User: The target is an NTF2-related export protein from Mycosphaerellaceae: MADPAATATPFLERYFTTFDFGSRATLEGFYTSSSRLTFEDTTCTGASEIVPFLFEAPKQLEHKRAKTVVDEIGSGGNLSVLVTGLLEFGKRGTTSKFATSLVLGRKEGGTDGEERWVILSQIISISFDGSEEVDMDD

The starting nanobody, numbered sequentially along the chain, is: QVQLVESGGALVQPGGSLRLSCAASGFTDPPLMMRWYRQAPGKEREWVAGMWSGGSPASYEDSVKGRFTISRDDARNTVYLQMNSLKPEDTAVYYCNVLAPGRYWGQGTQVTVSS

Modelled complex:
Amino acid sequence: MADPAATATPFLERYFTTFDFGSRATLEGFYTSSSRLTFEDTTCTGASEIVPFLFEAPKQLEHKRAKTVVDEIGSGGNLSVLVTGLLEFGKRGTTSKFATSLVLGRKEGGTDGEERWVILSQIISISFDGSEEVDMDD
Amino acid sequence: QVQLVESGGALVQPGGSLRLSCAASGFTDPPLMMRWYRQAPGKEREWVAGMWSGGSPASYEDSVKGRFTISRDDARNTVYLQMNSLKPEDTAVYYCNVLAPGRYWGQGTQVTVSS
């Protein structure tokens, strides 16, 4: 693969645009029946669990992506993707840091312009500065 | 000042049911996600169930699927965990957790399922 980052960029643009501004029901096309998504500790398996979970996420969320790192992994042509930046949410424009890790795999015979790639695995973490844990022993 | 107050923990027989409550207050912005965790003696704390603050669907750890139900009541700012078909391995301190600007924990409520 000549440039993994350039390959992943159009996919990521469609994904986050759909999430932030589009119809989250259409995120189904980004996942398979065996895809896995973990948001913090909450885990969903398959598009049938993942898409309803993301659909109910707060509507006033926007990903302000700052950095994207992409690497090709294994002999199957999968891509490892790390996206970091700020997540804006709520009417007050509250922000947190976010990181999402994705493993992208190829999908044979996709529809026009879209389906060379699907998310096989996704991990999402968010971070609030200085006050992540309150009144809790480790 | 953010406060999470769990209640409803008790001693029950195997096969019994309990409903845990977590009353939440003091948040400036609406919470993003409400979750239940549990910790048995000598074990790491584990996630049990979660849901977005805005509603369903709920998500569950595999060993509690079909037995536990997380729900919420917006009017009361309260999240619930209905626990049915309780087993001795469900014995733990159960914690309410809220993801908002920050992560917040309650003090926990003890559930004991007698063997």
């Amino acid at each position: 693969m000549a440039d993994p980052a350039a390959t992943a960029t159009p996919f990521l643009e469609r994904y986050f645009t759909t999430f932030d501004f589009g119809s989250r029901a259409t995120l189904e096309g980004f996942y398979t029946s065996s895809s896995r998504l973990t948001f913090e500790d909450t885990t969903c398996t398959g598009a049938s669990e993942i898409v309803p979970f993301l659909f109910e996420a707060p509507k006033q969320l926007e990903h302000k992506r700052a950095k994207t790192v992409v690497d090709e992994i294994g002999s199957g042509g999968n891509l490892s993707v790390l996206v970091t930046g700020l997540l804006e949410f709520g009417k007050r424009g509250t922000t947190s840091k976010f990181a999402t890790s994705l493993v992208l795999g190829r999908k044979e015979g996709g529809t026009d312009g879209e389906e060379r790639w699907v998310i096989l695995s996704q991990i999402i973490s968010i971070s609030f500065d200085g006050s992540e844990e309150v009144d809790m022993d480790d | 000042q953010v406060q999470l107050v769990e209640s409803g923990g008790a001693l029950v027989q195997p096969g019994g049911s309990l409903r845990l409550s977590c009353a939440a207050s003091g948040f400036t912005d609406p919470p993003l996600m409400m979750r239940w965790y549990r910790q048995a003696p000598g074990k790491e704390r584990e996630w049990v169930a979660g849901m977005w603050s805005g509603g369903s669907p709920a998500s569950y750890e595999d060993s509690v699927k079909g037995r536990f139900t997380i729900s919420r009541d917006d009017a009361r700012n309260t999240v619930y965990l209905q626990m049915n078909s309780l087993k001795p391995e469900d014995t733990a301190v159960y914690y309410c957790n809220v993801l908002a600007p920050g992560r917040y924990w309650g003090q926990g409520t003890q559930v004991t399922v007698s063997s």

Model: Every structure and binding outcome here is a computed prediction, not a measurement.

User: The first trial is L32I, in CDR1, where the binder's Leu32 rests against the target's Pro58 and Phe89. True or false: this edit strengthens binding.

Model: False; predicted binding is essentially unchanged, so the starting design remains the parent. Ile32 keeps Phe89 but loses Pro58, suggesting that a similarly sized hydrophobic residue suffices in this setting.

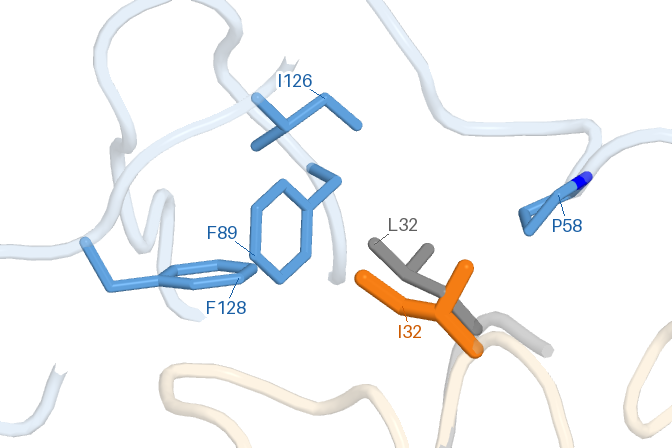
L32I near the target's Pro58 and Phe89, with the old side chain gray, the new one orange and target residues blue. The close-ups each come from a single predicted structure, whose polar contacts are dashed; some don't hold up in repeat predictions, and the text doesn't count them.

User: In CDR3, Leu99 packs against the target's Phe39, Ile126 and Phe128. Does binding get worse or better with L99E?

Model: Much worse, most likely. No reliable pose emerges, probably because a charged carboxylate is costly to bury among those hydrophobic side chains.

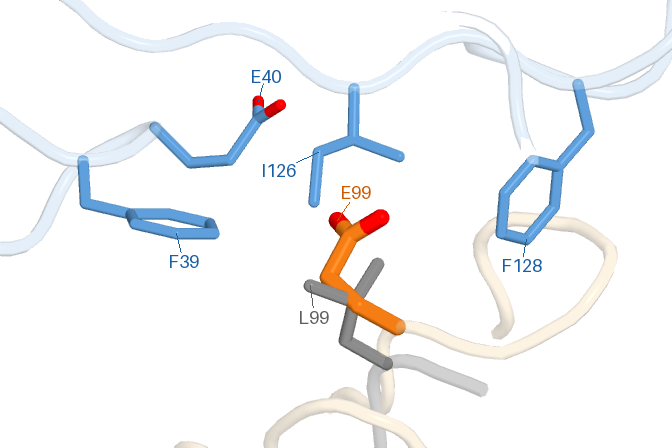
L99E with the target's Phe39, Glu40, Ile126 and Phe128.

User: Arg35, in CDR1, only grazes the target's Glu40, Asp41 and Thr42. Does R35F compromise binding relative to the parent?

Model: Yes, it is predicted to compromise it, and the binder's placement becomes uncertain. Even with little direct contact, a positive charge may suit this acidic patch better than an aromatic ring does.

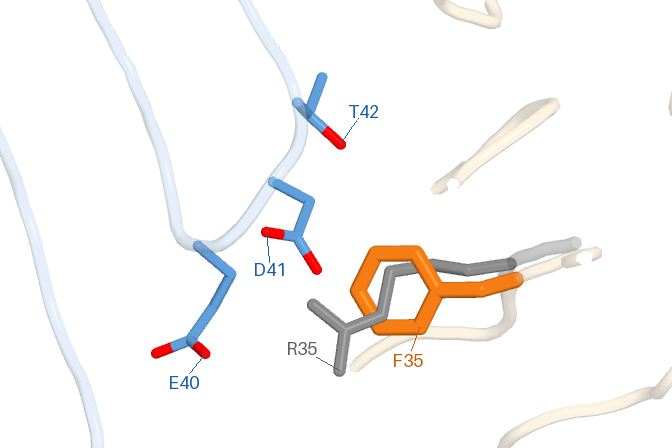
R35F beside the target's Glu40, Asp41 and Thr42.

User: Thr28 brushes the target's Arg92, and Ala100 its Phe128. Trp52, in CDR2, lies against the target's Phe39, Phe53, Glu56, Ala57 and Pro58 and hydrogen-bonds to the Phe53 backbone. Should T28E+W52D+A100T be considered a gain-of-binding variant?

Model: No, it loses a great deal of predicted binding and has no convincing pose. Replacing the large ring with an acid in a mostly hydrophobic site is a plausible cause, but this trial cannot separate the edits.

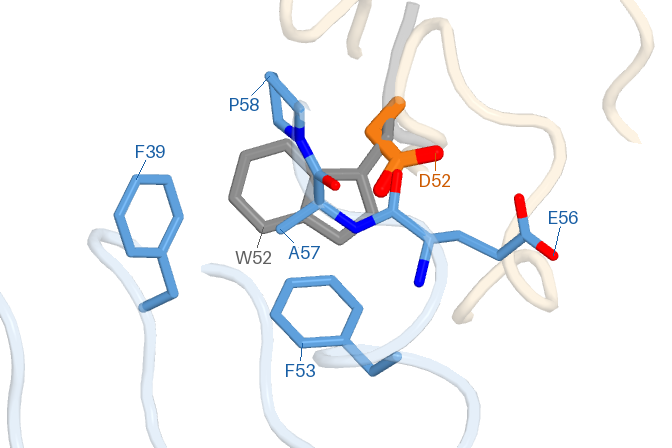
W52D, laid onto the parent's pose, with the target's Phe39, Phe53, Glu56 and Pro58.

User: Besides Arg35 at the acidic patch, the binder has Arg103, which forms salt bridges with the target's Glu40 and Glu132 and hydrogen-bonds to its Ile126 backbone, and Tyr104, which touches its Val134. With R35P+R103K+Y104R, would binding get stronger?

Model: No, it would be expected to weaken sharply, with no dependable pose. Proline could distort the binder's strand, lysine offers fewer hydrogen bonds than arginine, and the tyrosine ring is gone; any of these may contribute.

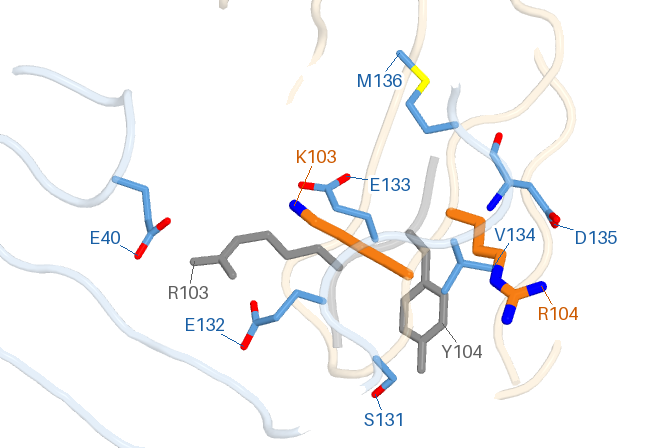
R103K and Y104R, laid onto the parent's pose, near the target's Glu40, Glu132 and Val134.

User: Pro31, in CDR1, has no steady contact with the target. Does P31F weaken or strengthen the binder's grip?

Model: It strengthens the predicted grip and becomes the new parent. Phe31 only skims the target's Pro58. Elsewhere, the binder's Arg35 gains a salt bridge with Glu40, while its Met33 and Trp47 lose the target's Phe53 and Thr42, respectively. The benefit may be indirect, with the loop settling differently without proline.

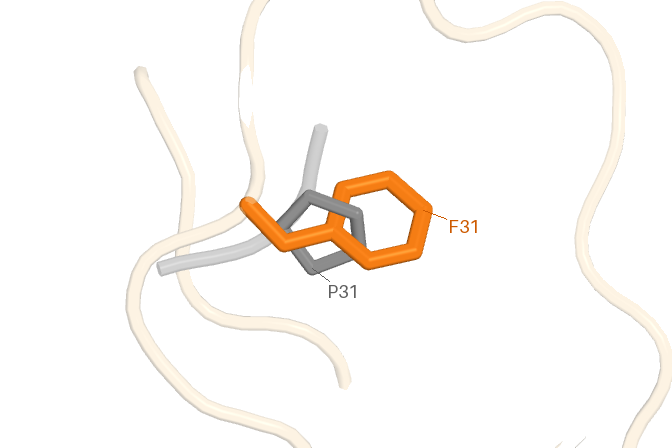
P31F, with no target residue close enough to be drawn.

User: Asp29 now touches and hydrogen-bonds to the target's Thr94, Pro30 meets its Gly90, and Pro57 in CDR2 meets its Glu56. True or false: D29F+P30D+P57A strengthens binding.

Model: True, predicted binding improves, and all three edits carry forward. Phe29 and Ala57 keep the packing against Thr94 and Glu56. Asp30 nestles against the target's Phe89, Gly90, Arg92 and Thr94, hydrogen-bonding to the Arg92 backbone and, through both side chain and backbone, to Thr94. The binder's Leu32 also reaches the target's Leu87 and Ile126, and its Ser56 gains a backbone hydrogen bond to Glu56. The Asp30 network is an attractive explanation, though no edit is isolated.

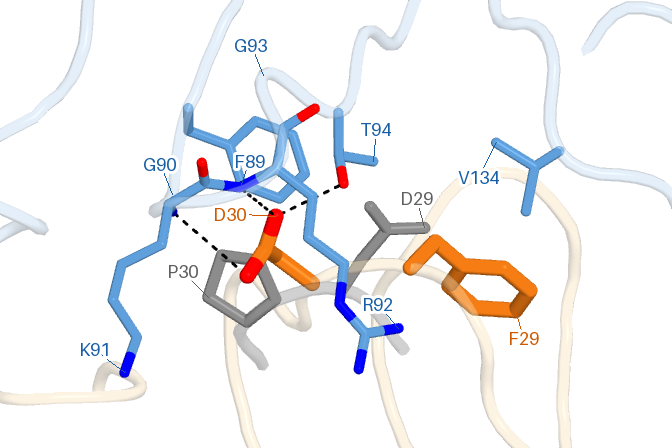
P30D and D29F along the target's loop from Phe89 to Thr94.

User: With Asp30 bonded into that target loop, does binding get worse or better with D30Y?

Model: Far worse, most likely. The pose shifts and Tyr30 touches only the target's Pro58. The binder's Phe29 loses Thr94 and its Leu32 loses Leu87 and Ile126, which new packing by Met33, Trp47 and Pro101 does not offset. Tyrosine seems too bulky for the niche where aspartate makes its hydrogen bonds.

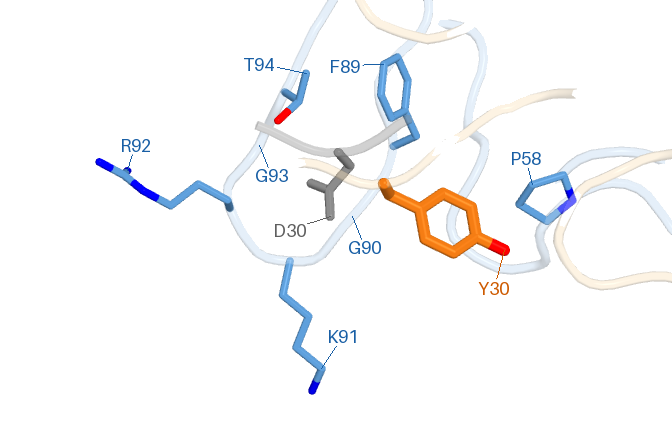
D30Y with the target's Pro58 and its loop from Phe89 to Thr94.

User: Trp52 still spans the target's Phe39, Phe53 and Glu56 through Pro58. Does W52V compromise binding?

Model: Yes, severely, in the prediction, and no trustworthy pose remains. Hydrophobicity alone appears insufficient: valine can neither cover that surface nor replace the ring's hydrogen bond to the target's Phe53 backbone.

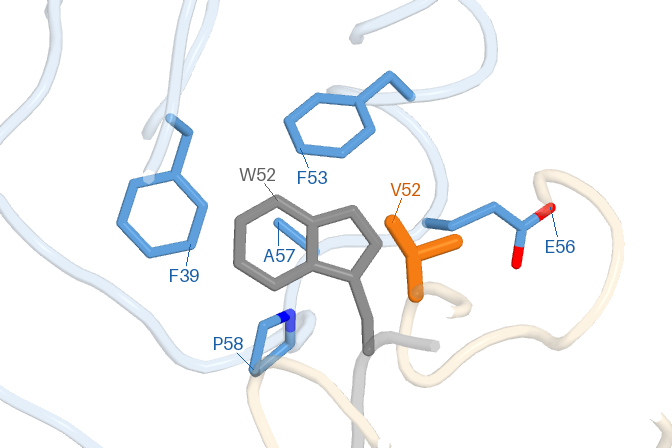
W52V with the target's Phe39, Phe53, Glu56, Ala57 and Pro58.

User: Pro101, in CDR3, sits against the target's Thr94. Should P101I be considered a gain-of-binding variant?

Model: Yes, it gains predicted binding and becomes the parent. Ile101 makes only light contact with the target's Thr94, Thr95 and Ser96, and the binder's Met33 regains Phe53. These contacts explain little, though removing proline may let CDR3 fit better.

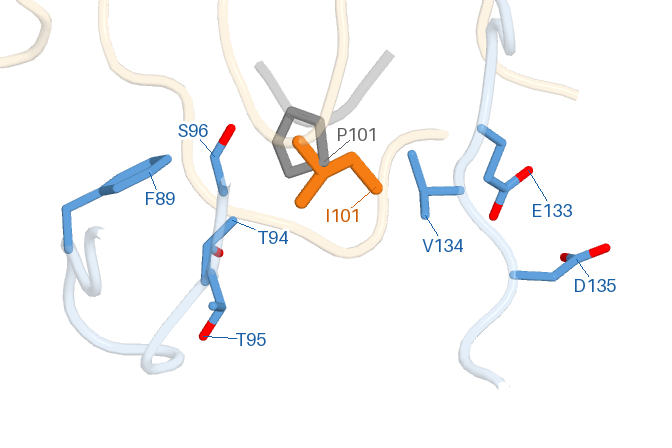
P101I near the target's Thr94, Thr95 and Ser96.

User: Next door, Ala100 now makes a backbone hydrogen bond to the target's Ser96. If the binder carried A100V, would binding get stronger?

Model: No, it is predicted to weaken greatly. Val100 keeps that bond, but the binder's Arg103 loses its bond to the target's Ile126 backbone. A branched side chain may crowd the loop out of position.

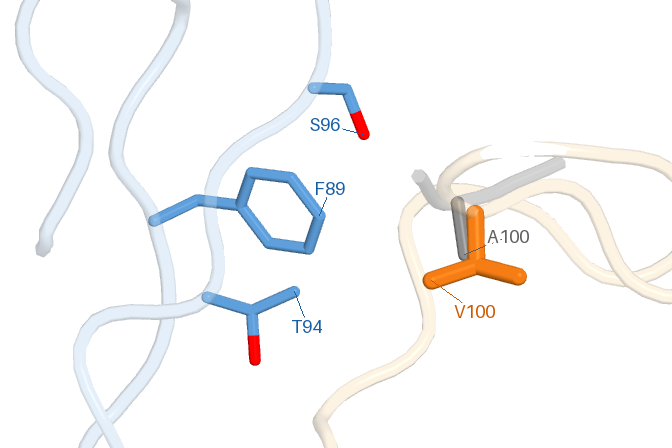
A100V with the target's Phe89, Thr94 and Ser96.

User: Thr28 grazes the target's Arg92, Asp30 hydrogen-bonds to its Lys91, Arg92 and Thr94, and Leu32 fits among its Pro58, Leu87, Phe89 and Ile126. Does T28Q+D30M+L32M weaken or strengthen the grip?

Model: It weakens the modelled grip drastically, leaving no credible pose. Methionine cannot reproduce aspartate's side-chain hydrogen bonds, which fits the D30Y result, but the other edits may share responsibility.

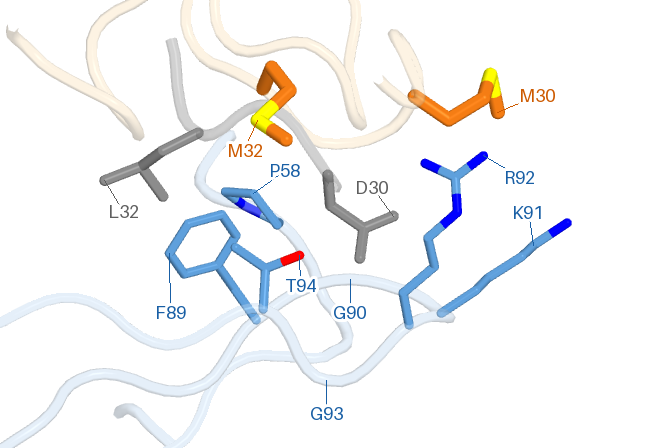
D30M and L32M, laid onto the parent's pose, near the target's Pro58, Phe89, Arg92 and Thr94.

User: The binder's Ala58, in CDR2, makes no lasting target contact. True or false: A58G strengthens binding.

Model: True, computed binding improves, and this is the new parent. Gly58 makes no steady contact either, and the binder's Ala57 stops packing against the target's Glu56. The contacts do not explain the gain; added backbone freedom is one possibility.

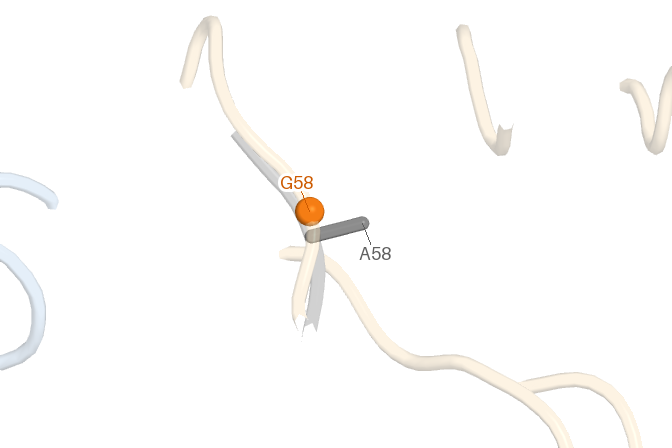
A58G, with no target residue near enough to be drawn.

User: Asp30 holds the target's Arg92 and Thr94, Phe31 brushes its Phe89, and Arg35 now forms salt bridges with both its Glu40 and Asp41. Does binding get worse or better with D30H+F31D+R35N?

Model: Much worse, most likely, and the binder finds no well-defined pose. Losing the aspartate and the arginine's charge together could undo two polar anchors, although each edit's share is unknown.

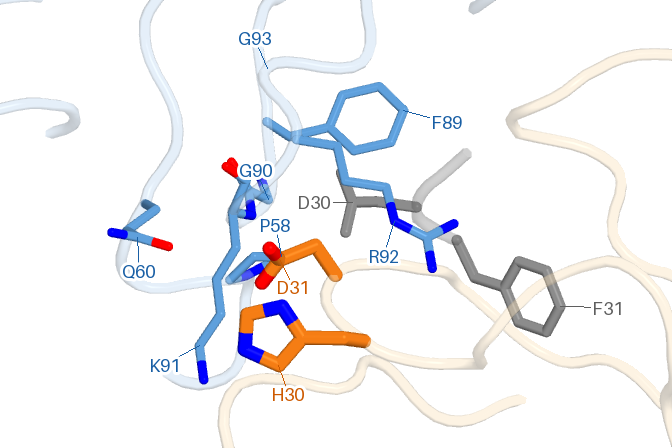
D30H and F31D, laid onto the parent's pose, near the target's Pro58, Phe89 and Arg92.

User: Leu32 still contacts the target's Pro58, Leu87, Phe89 and Ile126. Does L32V compromise binding?

Model: Yes, predicted binding falls steeply. Val32 touches the target's Phe39 and Phe89 but loses the other three. The binder's Phe29 and Ala100 lose backbone hydrogen bonds to Arg92 and Ser96, and its Leu99 loses Ile126. Isoleucine was tolerated in the starting design, so the smaller valine may underfill the site, though the parents differ.

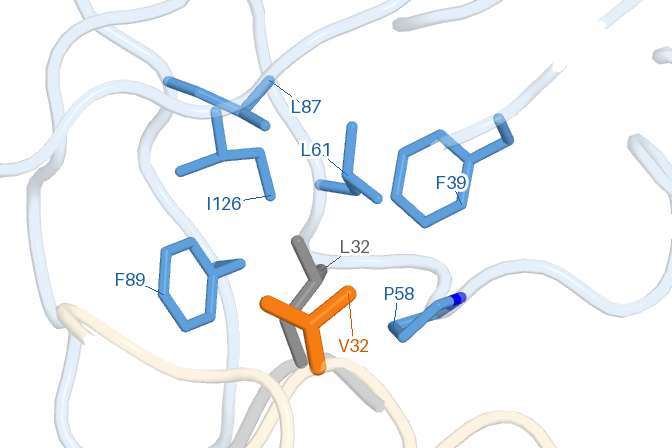
L32V among the target's Phe39, Pro58, Leu87, Phe89 and Ile126.

User: Which design is best overall, and what does this target want from a binder?

Model: The best carries D29F+P30D+P31F+P57A+A58G+P101I and is predicted to bind far better than the start, with a confidently modelled interface: QVQLVESGGALVQPGGSLRLSCAASGFTFDFLMMRWYRQAPGKEREWVAGMWSGGSAGSYEDSVKGRFTISRDDARNTVYLQMNSLKPEDTAVYYCNVLAIGRYWGQGTQVTVSS

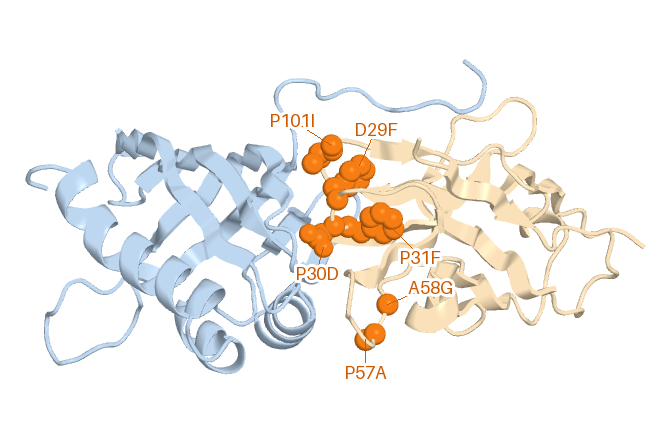
The final complex, with the target pale blue, the binder pale orange and side chains that differ from the start as orange spheres.

The predictions favor a hydrophobic center. The binder's Trp52 supplies a broad ring across the target's Phe39, Phe53 and Pro58, and its Met33 also meets Phe39 and Phe53. Leu32 fills the space by the target's Leu87, Phe89 and Ile126, while Leu99 covers Phe39 and Ile126.

Around that center, they favor matched polar groups: a compact aspartate at binder position 30 for the target's Arg92 and Thr94, arginines at 35 and 103 for its acidic Glu40 and Asp41 patch, Tyr37 bonded to Asp41, and Ser56 bonded to Glu56. They also favor a small alanine at binder position 100, glycine at 58, and phenylalanine and isoleucine over proline at 31 and 101, probably for loop shape.

They disfavor shrinking the binder's residue 32 or 52, putting an acid at 99, adding bulk at 30 or 100, and removing the positive charge at 35.